The target was a phosphopantetheine binding protein from Anaerobacterium chartisolvens, possibly a single domain of it, and the binder was a nanobody (VHH) of 120 residues.

Target sequence: MEIDYVRTVIKQLILKKAECPEFKDDIDLFSTGLNLNSIQYIELVVEIETKFGIKFDNKDLLIDAFNNVGELVRYVFSKVELKHKQE

Starting nanobody sequence: QVQLQESGGGLVQAGGSLRLSCAASGSTSSIKVRGWYRQAPGKEREFVAGIFINGRTIYADSVKGRFTISRDNDTVYLQMNSLKPEDTAVYYCAANLDGLRLSTSAMSYWGQGTQVTVSS

Here is the predicted structure of the unmutated complex.
Amino acid sequence: MEIDYVRTVIKQLILKKAECPEFKDDIDLFSTGLNLNSIQYIELVVEIETKFGIKFDNKDLLIDAFNNVGELVRYVFSKVELKHKQE
Amino acid sequence: QVQLQESGGGLVQAGGSLRLSCAASGSTSSIKVRGWYRQAPGKEREFVAGIFINGRTIYADSVKGRFTISRDNDTVYLQMNSLKPEDTAVYYCAANLDGLRLSTSAMSYWGQGTQVTVSS
Repeated sequence: MEIDYVRTVIKQLILKKAECPEFKDDIDLFSTGLNLNSIQYIELVVEIETKFGIKFDNKDLLIDAFNNVGELVRYVFSKVELKHKQE
Repeated sequence: QVQLQESGGGLVQAGGSLRLSCAASGSTSSIKVRGWYRQAPGKEREFVAGIFINGRTIYADSVKGRFTISRDNDTVYLQMNSLKPEDTAVYYCAANLDGLRLSTSAMSYWGQGTQVTVSS
């Protein structure tokens, strides 16, 4: 599974929640960017976990765990890669 | 079609506990998330707690550490401990069948509500 696929899926999931129709990977998840609140962030996490069959570590369930979309994408990609190596 | 039925409300002293239940019937296998909401007189309905189909939970800051949401098949529970007069409200159960969103506008079905009254 390629990182570009992971990025595309995550961006599509974000577009369902955020009012921003387009964004680059360096956009902030919080009030200075996508303006996600803590509930919306957990909704997004659950969507990602369900889509990719992965689990976020508990410390990364906080909205401030990632500065931008690119960090989130790389995190998810690393979890997907670990899942595949363990299977 | 899904029907939601709340139960377990009542009158309790401050510091006490109540356990609310929300039984779901009908096409329940399609439920993506269930939540508890509450509405005090003269206020807007507010989110209390949610449980997603994958088992993850989330709580409003005002109830975190005091309330616990759980699920047993088609029934969702809200264990309410250390109750305060500010928790007095009608509590509603809701389900979203279309997605993993907890906003009140995203809910597909609502229960009729159960009154919780916390006396000081």

The site was mostly helical. It combined the target's hydrophobic I39, I42, V46 and L61 with the acidic E43, E47 and E49, bordered by K17, T50 and the loop residues K55 and F56. Numbering is sequential along each chain, rather than by an antibody scheme.

In the starting nanobody, framework F47 and CDR2 residues F52 and I58 covered the hydrophobic surface, while N54 and R56 engaged target E49. CDR3 contributed L100, R101 and L102. Each step mutated the working design, the best nanobody so far, and was compared with it. All structures and effects came from computational predictions, and none was measured.

In step 1, making K32Y in CDR1 and I53W in CDR2 lowered predicted binding. Neither original residue had a steady contact with the target, and the variant could not be placed with confidence. The contacts therefore did not explain the loss. The starting sequence remained the working design.

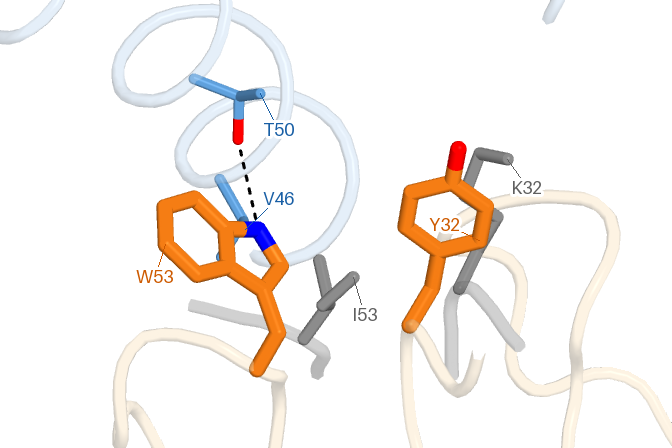
K32Y and I53W near target V46 and T50, with old side chains in gray, new ones in orange and target residues in blue. These views use one predicted model apiece and draw its polar contacts as dashes; a bond that most other predictions lack is treated as absent in the text.

In step 2, the F52W, N54I, I58N and L100F variant looked like a much worse binder in the prediction. Binder F52 had packed against target I42, E43 and V46, and I58 against I39 and I42. The mutations enlarged the first of these and made the second polar, while removing the N54 side chain that hydrogen-bonded to target E49. No reliable complex emerged, and the variant was dropped.

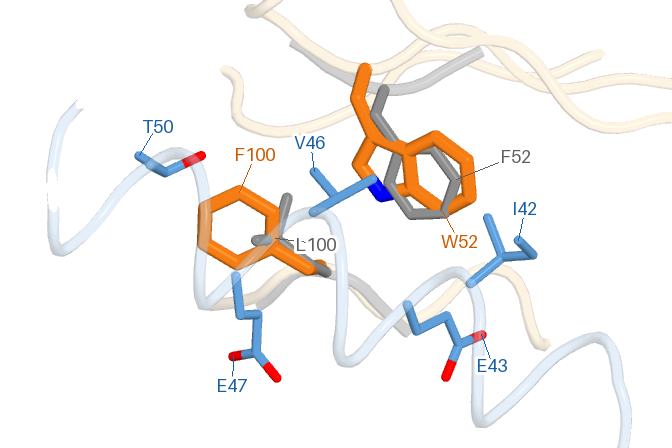
L100F and F52W with target I42, E43, V46, E47 and T50.

Introduced into the working design in step 3, F52L and L100W strongly impaired predicted binding, leaving the binding mode uncertain. Leucine offered less surface than the binder's F52 ring, while tryptophan added bulk where L100 had rested on target V46 and E47. Underfilling one position or crowding the other could have been responsible.

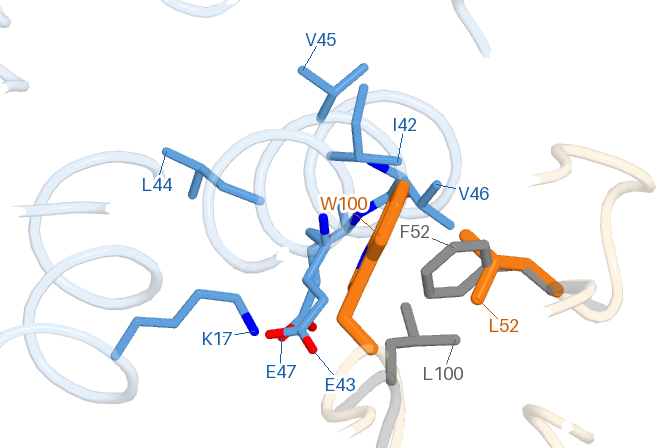
L100W and F52L, laid onto the earlier design's pose, with target K17, I42, E43, V46 and E47.

In step 4, the computed effect of R56S and L102R on binding was a large reduction. Binder R56 had formed a salt bridge with target E49, hydrogen-bonded to the backbone of target F56 and lain against V46, E49 and L61. Serine lacked both the charge and the reach for this. L102R also put a charge where leucine had packed on target I39, and the variant had no dependable placement.

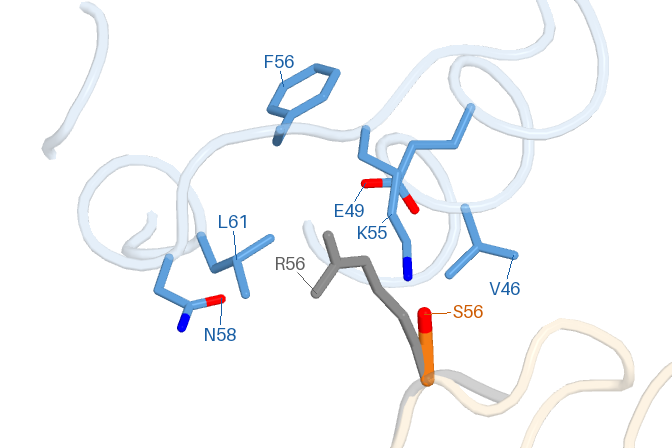
R56S, laid onto the earlier design's pose, with target V46, E49, F56 and L61.

For predicted binding, R56S with L102I in step 5 was highly detrimental, and the complex was again unresolved. Keeping binder position 102 hydrophobic did not rescue R56S, which suggested that losing the arginine was costly. However, the β-branched isoleucine might also have disturbed the backbone hydrogen bond from that position to target E43.

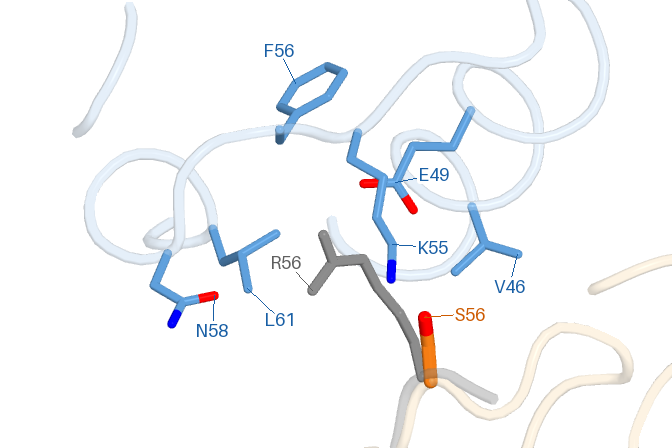
R56S, laid onto the earlier design's pose, with target E49, K55, F56, N58 and L61.

In step 6, when N54R, I58T, L100Q and R101W were made together, predicted binding went down. Binder R101 had hydrogen-bonded to the backbone of target K16 and packed on E43, although it lay near the like charge of K17. Tryptophan removed that possible repulsion along with the guanidinium donor, and two hydrophobic contact residues became polar. Without a trustworthy model of the complex, these effects could not be separated.

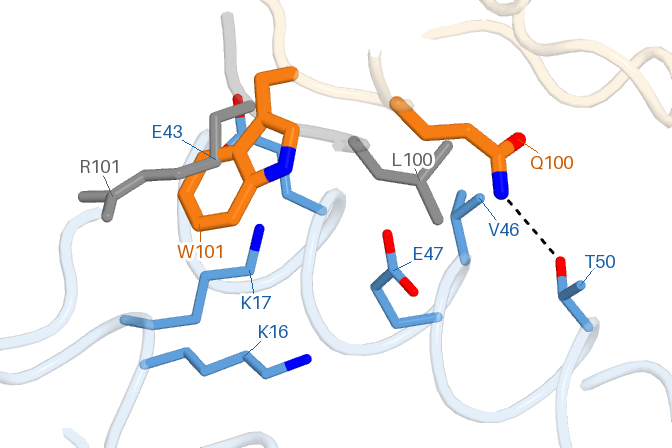
L100Q and R101W with target K16, K17, E43, V46 and E47.

In step 7, the variant carrying N54L, I58D, R101D and L102M was predicted to be a far poorer binder than the working design. Its new contacts could not be established. One aspartate replaced an isoleucine that had covered target I39 and I42, and the other replaced an arginine beside target E43. Burying a charge and pairing like charges were both plausible penalties.

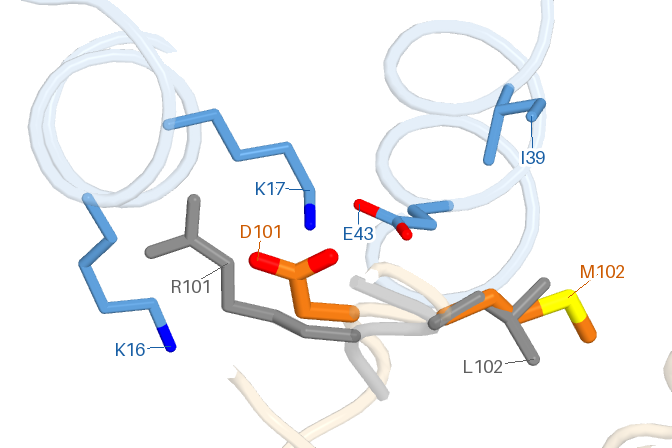
R101D and L102M, laid onto the earlier design's pose, with target K16, K17, I39 and E43.

Swapped in at step 8, I58L, L100F, R101N and L102S sharply weakened modelled binding and gave no credible complex. The first two retained hydrophobic character but altered shape. The other two shortened the CDR3 side chains that had reached target K16 and I39, so lost contact along this loop may have contributed.

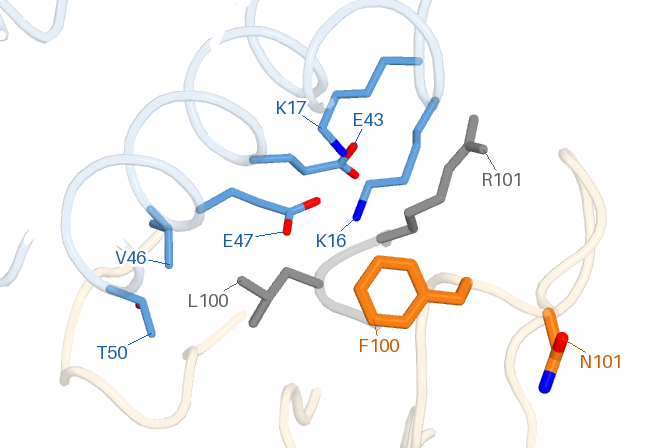
L100F and R101N, laid onto the earlier design's pose, with target K16, K17, E43, V46 and E47.

In step 9, the effect of F52V, R56Y, L100H and L102S was a steep fall in predicted binding, with no settled orientation on the target. Valine and serine offered less nonpolar surface to target I42, V46 and I39, and tyrosine could not reproduce the salt bridge to target E49. Packing and charge pairing probably suffered together.

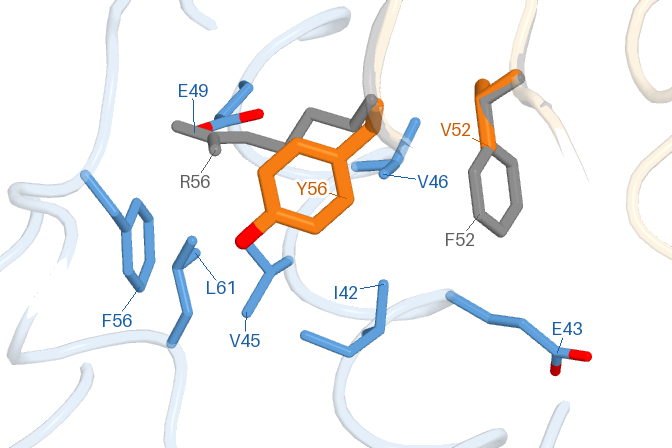
R56Y and F52V, laid onto the earlier design's pose, with target I42, E43, V46, E49 and F56.

As far as predicted binding went, F52V and I58V in step 10 were very harmful. The variant could not be positioned reliably, although both replacements were hydrophobic. Each shortened a side chain that had packed on target I42, suggesting that this patch needed sufficient volume as well as nonpolar character.

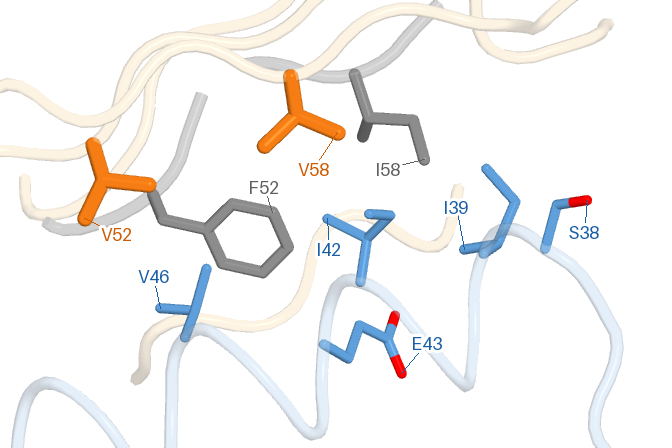
F52V and I58V with target I39, I42, E43 and V46.

In step 11, making F52N and R56L caused predicted binding to drop substantially, and the bound arrangement became uncertain. A small amide replaced the ring over target I42 and V46, and a hydrocarbon replaced the charged partner of target E49. Each new residue appeared chemically mismatched to the surface it would have faced.

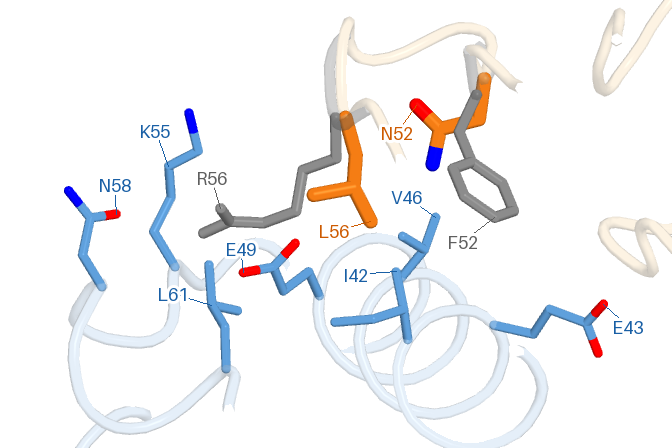
R56L and F52N, laid onto the earlier design's pose, with target I42, V46, E49 and L61.

In step 12, the N54A, I58L, L100F and R101K variant looked weaker than the working design in the prediction, and lacked a well-defined complex. Alanine could not supply the side-chain hydrogen bond to target E49, while the other mutations were fairly conservative. As in steps 1 and 6, binder F52, R56 and L102 were intact and the loss was less severe, which hinted at their importance.

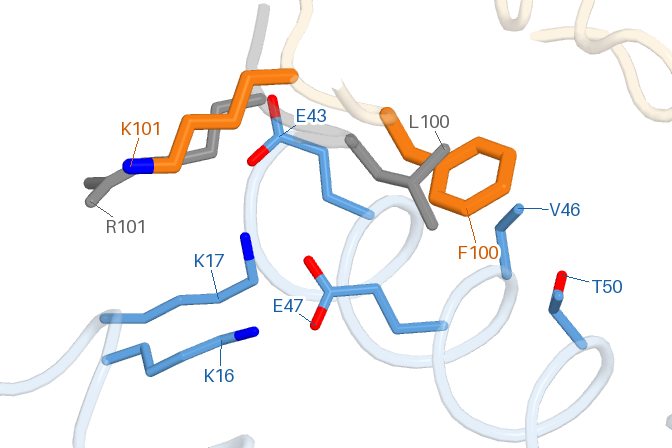
L100F and R101K with target K16, K17, E43, V46 and E47.

Placed in the working design at step 13, F52Y, N54Q, L100E and L102N greatly reduced computed binding. The CDR2 changes were modest, adding a hydroxyl and a methylene. In CDR3, however, glutamate replaced a leucine touching target E47, and asparagine replaced the leucine on target I39. Repulsion and poorer packing were likely, although no reliable structure was available to confirm either.

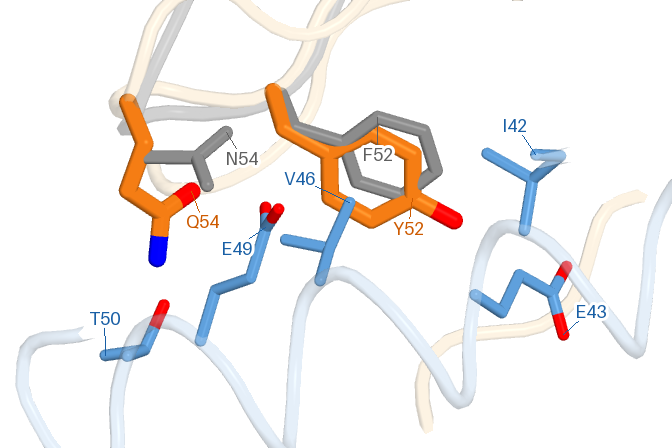
F52Y and N54Q, laid onto the earlier design's pose, with target I42, E43, V46 and E49.

In step 14, the predicted effect of N54V and L102Q was a large loss of binding, with the interface left undefined. The pair put a nonpolar side chain at the hydrogen bond to target E49 and a polar one at the hydrophobic contact with target I39. Either reversal could have accounted for the result.

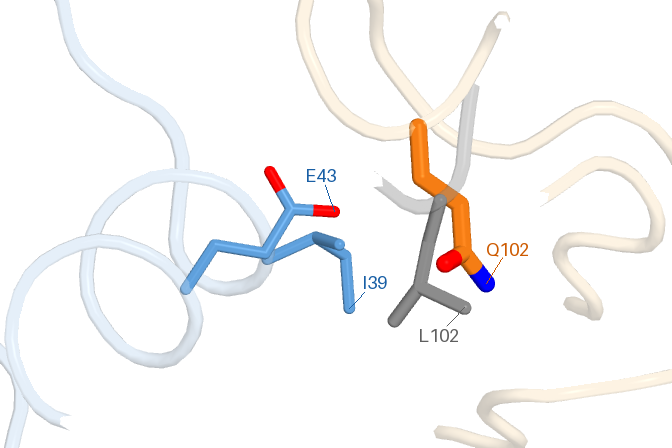
L102Q with target I39 and E43.

In terms of modelled binding, F52W, R56S, L100V and L102G in step 15 were severely detrimental, and yielded no convincing complex. The binder again lost its salt bridge partner for target E49. Glycine also removed the side chain that had met target I39 and may have loosened CDR3. The working design was still the starting sequence.

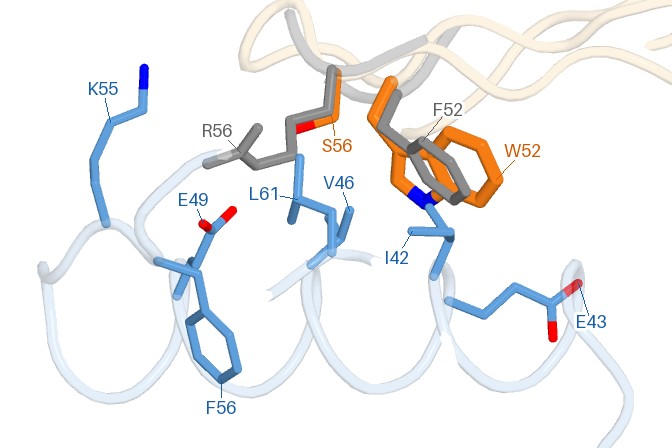
F52W and R56S, laid onto the earlier design's pose, with target I42, V46, E49, F56 and L61.

In step 16, when K32Y, T57Y, L100A and S108D were made, predicted binding went up. Binder Y32 packed against and hydrogen-bonded to target T50, a contact that K32 had lacked. A100 kept the packing on target V46 and E47, added E43, and formed hydrogen bonds through its backbone to target K17 and E47. The smaller side chain presumably let the CDR3 main chain approach more closely.

Neither binder position 57 in CDR2 nor 108 in CDR3 made steady contact before or after. No mutation could be credited alone, and all four were carried into the new working design.

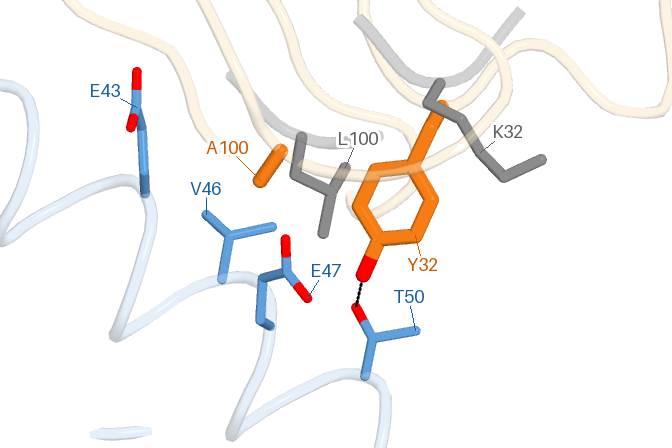
L100A and K32Y with target E43, V46, E47 and T50.

In step 17, the A100P and R101G variant was modelled as a worse binder than the working design. P100 still packed on target E43 and E47 but lost V46 and both backbone hydrogen bonds, consistent with proline's missing amide hydrogen and restricted geometry. G101 only grazed target E43, giving up the hydrogen bond to K16 along with the like-charge contact with K17.

In CDR2, binder N54 gained a backbone hydrogen bond to target K55, and R56 exchanged packing on K55 for a hydrogen bond to target N58. These gains apparently did not compensate, and the mutations were discarded.

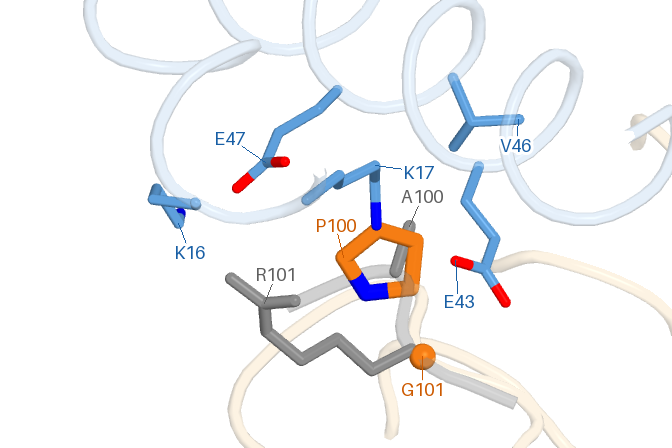
A100P and R101G with target K16, K17, E43, V46 and E47.

Added to the working design in step 18, the CDR2 mutations I53W and G55D boosted predicted binding. Binder I53 had only brushed target T50, whereas W53 packed against it and formed a hydrogen bond, a dual role suited to an indole beside a threonine. Position 55 made no steady contact as either residue. Binder R56 gained a hydrogen bond to target N58 and stopped packing on E49, while retaining the salt bridge.

Both mutations were kept. Y32 and W53 had been unfavorable together in step 1, so their value appeared to depend on the accompanying mutations, possibly L100A.

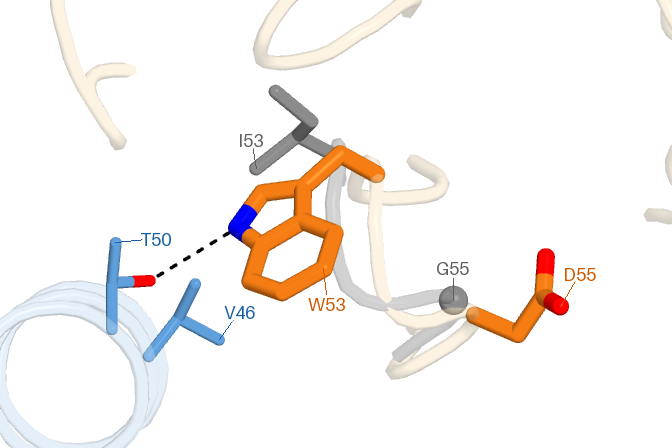
I53W and G55D with target V46 and T50.

In step 19, the effect of N54W, A100W, R101L and S103N, judged against the working design, was a large reduction in predicted binding. No dependable complex was obtained. Binder R101 and S103 had been only marginal contacts in the working design. The likelier causes were the tryptophans, one replacing the asparagine bonded to target E49 and the other crowding the close approach of A100 to target E43, V46 and E47.

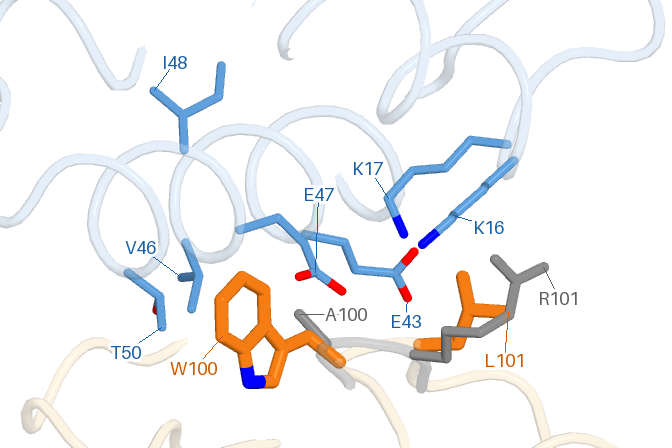
A100W and R101L, laid onto the earlier design's pose, with target K17, E43, V46 and E47.

The best design was therefore that of step 18, carrying K32Y, I53W, G55D, T57Y, L100A and S108D. It was predicted to bind far better than the starting nanobody, although its interface was modelled with only moderate confidence.

Final nanobody sequence: QVQLQESGGGLVQAGGSLRLSCAASGSTSSIYVRGWYRQAPGKEREFVAGIFWNDRYIYADSVKGRFTISRDNDTVYLQMNSLKPEDTAVYYCAANLDGARLSTSAMDYWGQGTQVTVSS

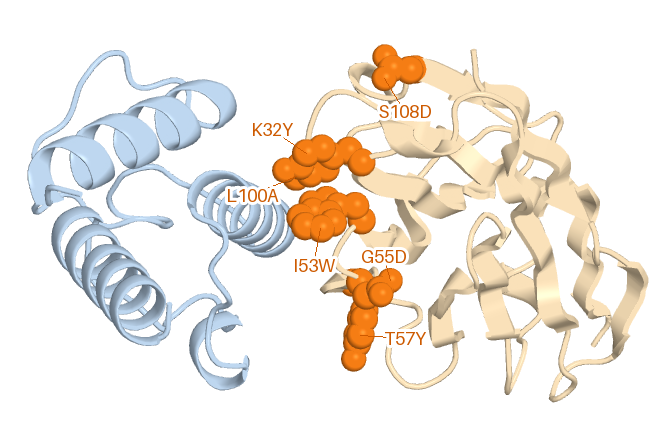
The whole final complex, with the target in pale blue, the binder in pale orange and side chains that differ from the start as orange spheres.

Overall, the predictions favored hydrophobic cover over target I39, I42 and V46, supplied by binder F47, F52, I58 and L102, with the L102 backbone also bonded to target E43. Target E49 was best served by a hydrogen-bonding N54 and a long, positive R56, which also reached target K55, F56, N58 and L61. A small residue at binder position 100, alanine here, accompanied backbone hydrogen bonds to target K17 and E47. In that setting, aromatic side chains able to hydrogen-bond, Y32 and W53, extended the interface over target T50, with Y32 also reaching target V46 and E47.

The predictions disfavored variants that shrank, reshaped or added polarity to binder F52, I58 or L102, replaced N54 or R56, or put a bulky residue or proline at position 100. Acidic residues directly facing the target's glutamates also appeared unsuitable. Because every step combined mutations, these preferences were inferences from groups of changes rather than isolated effects.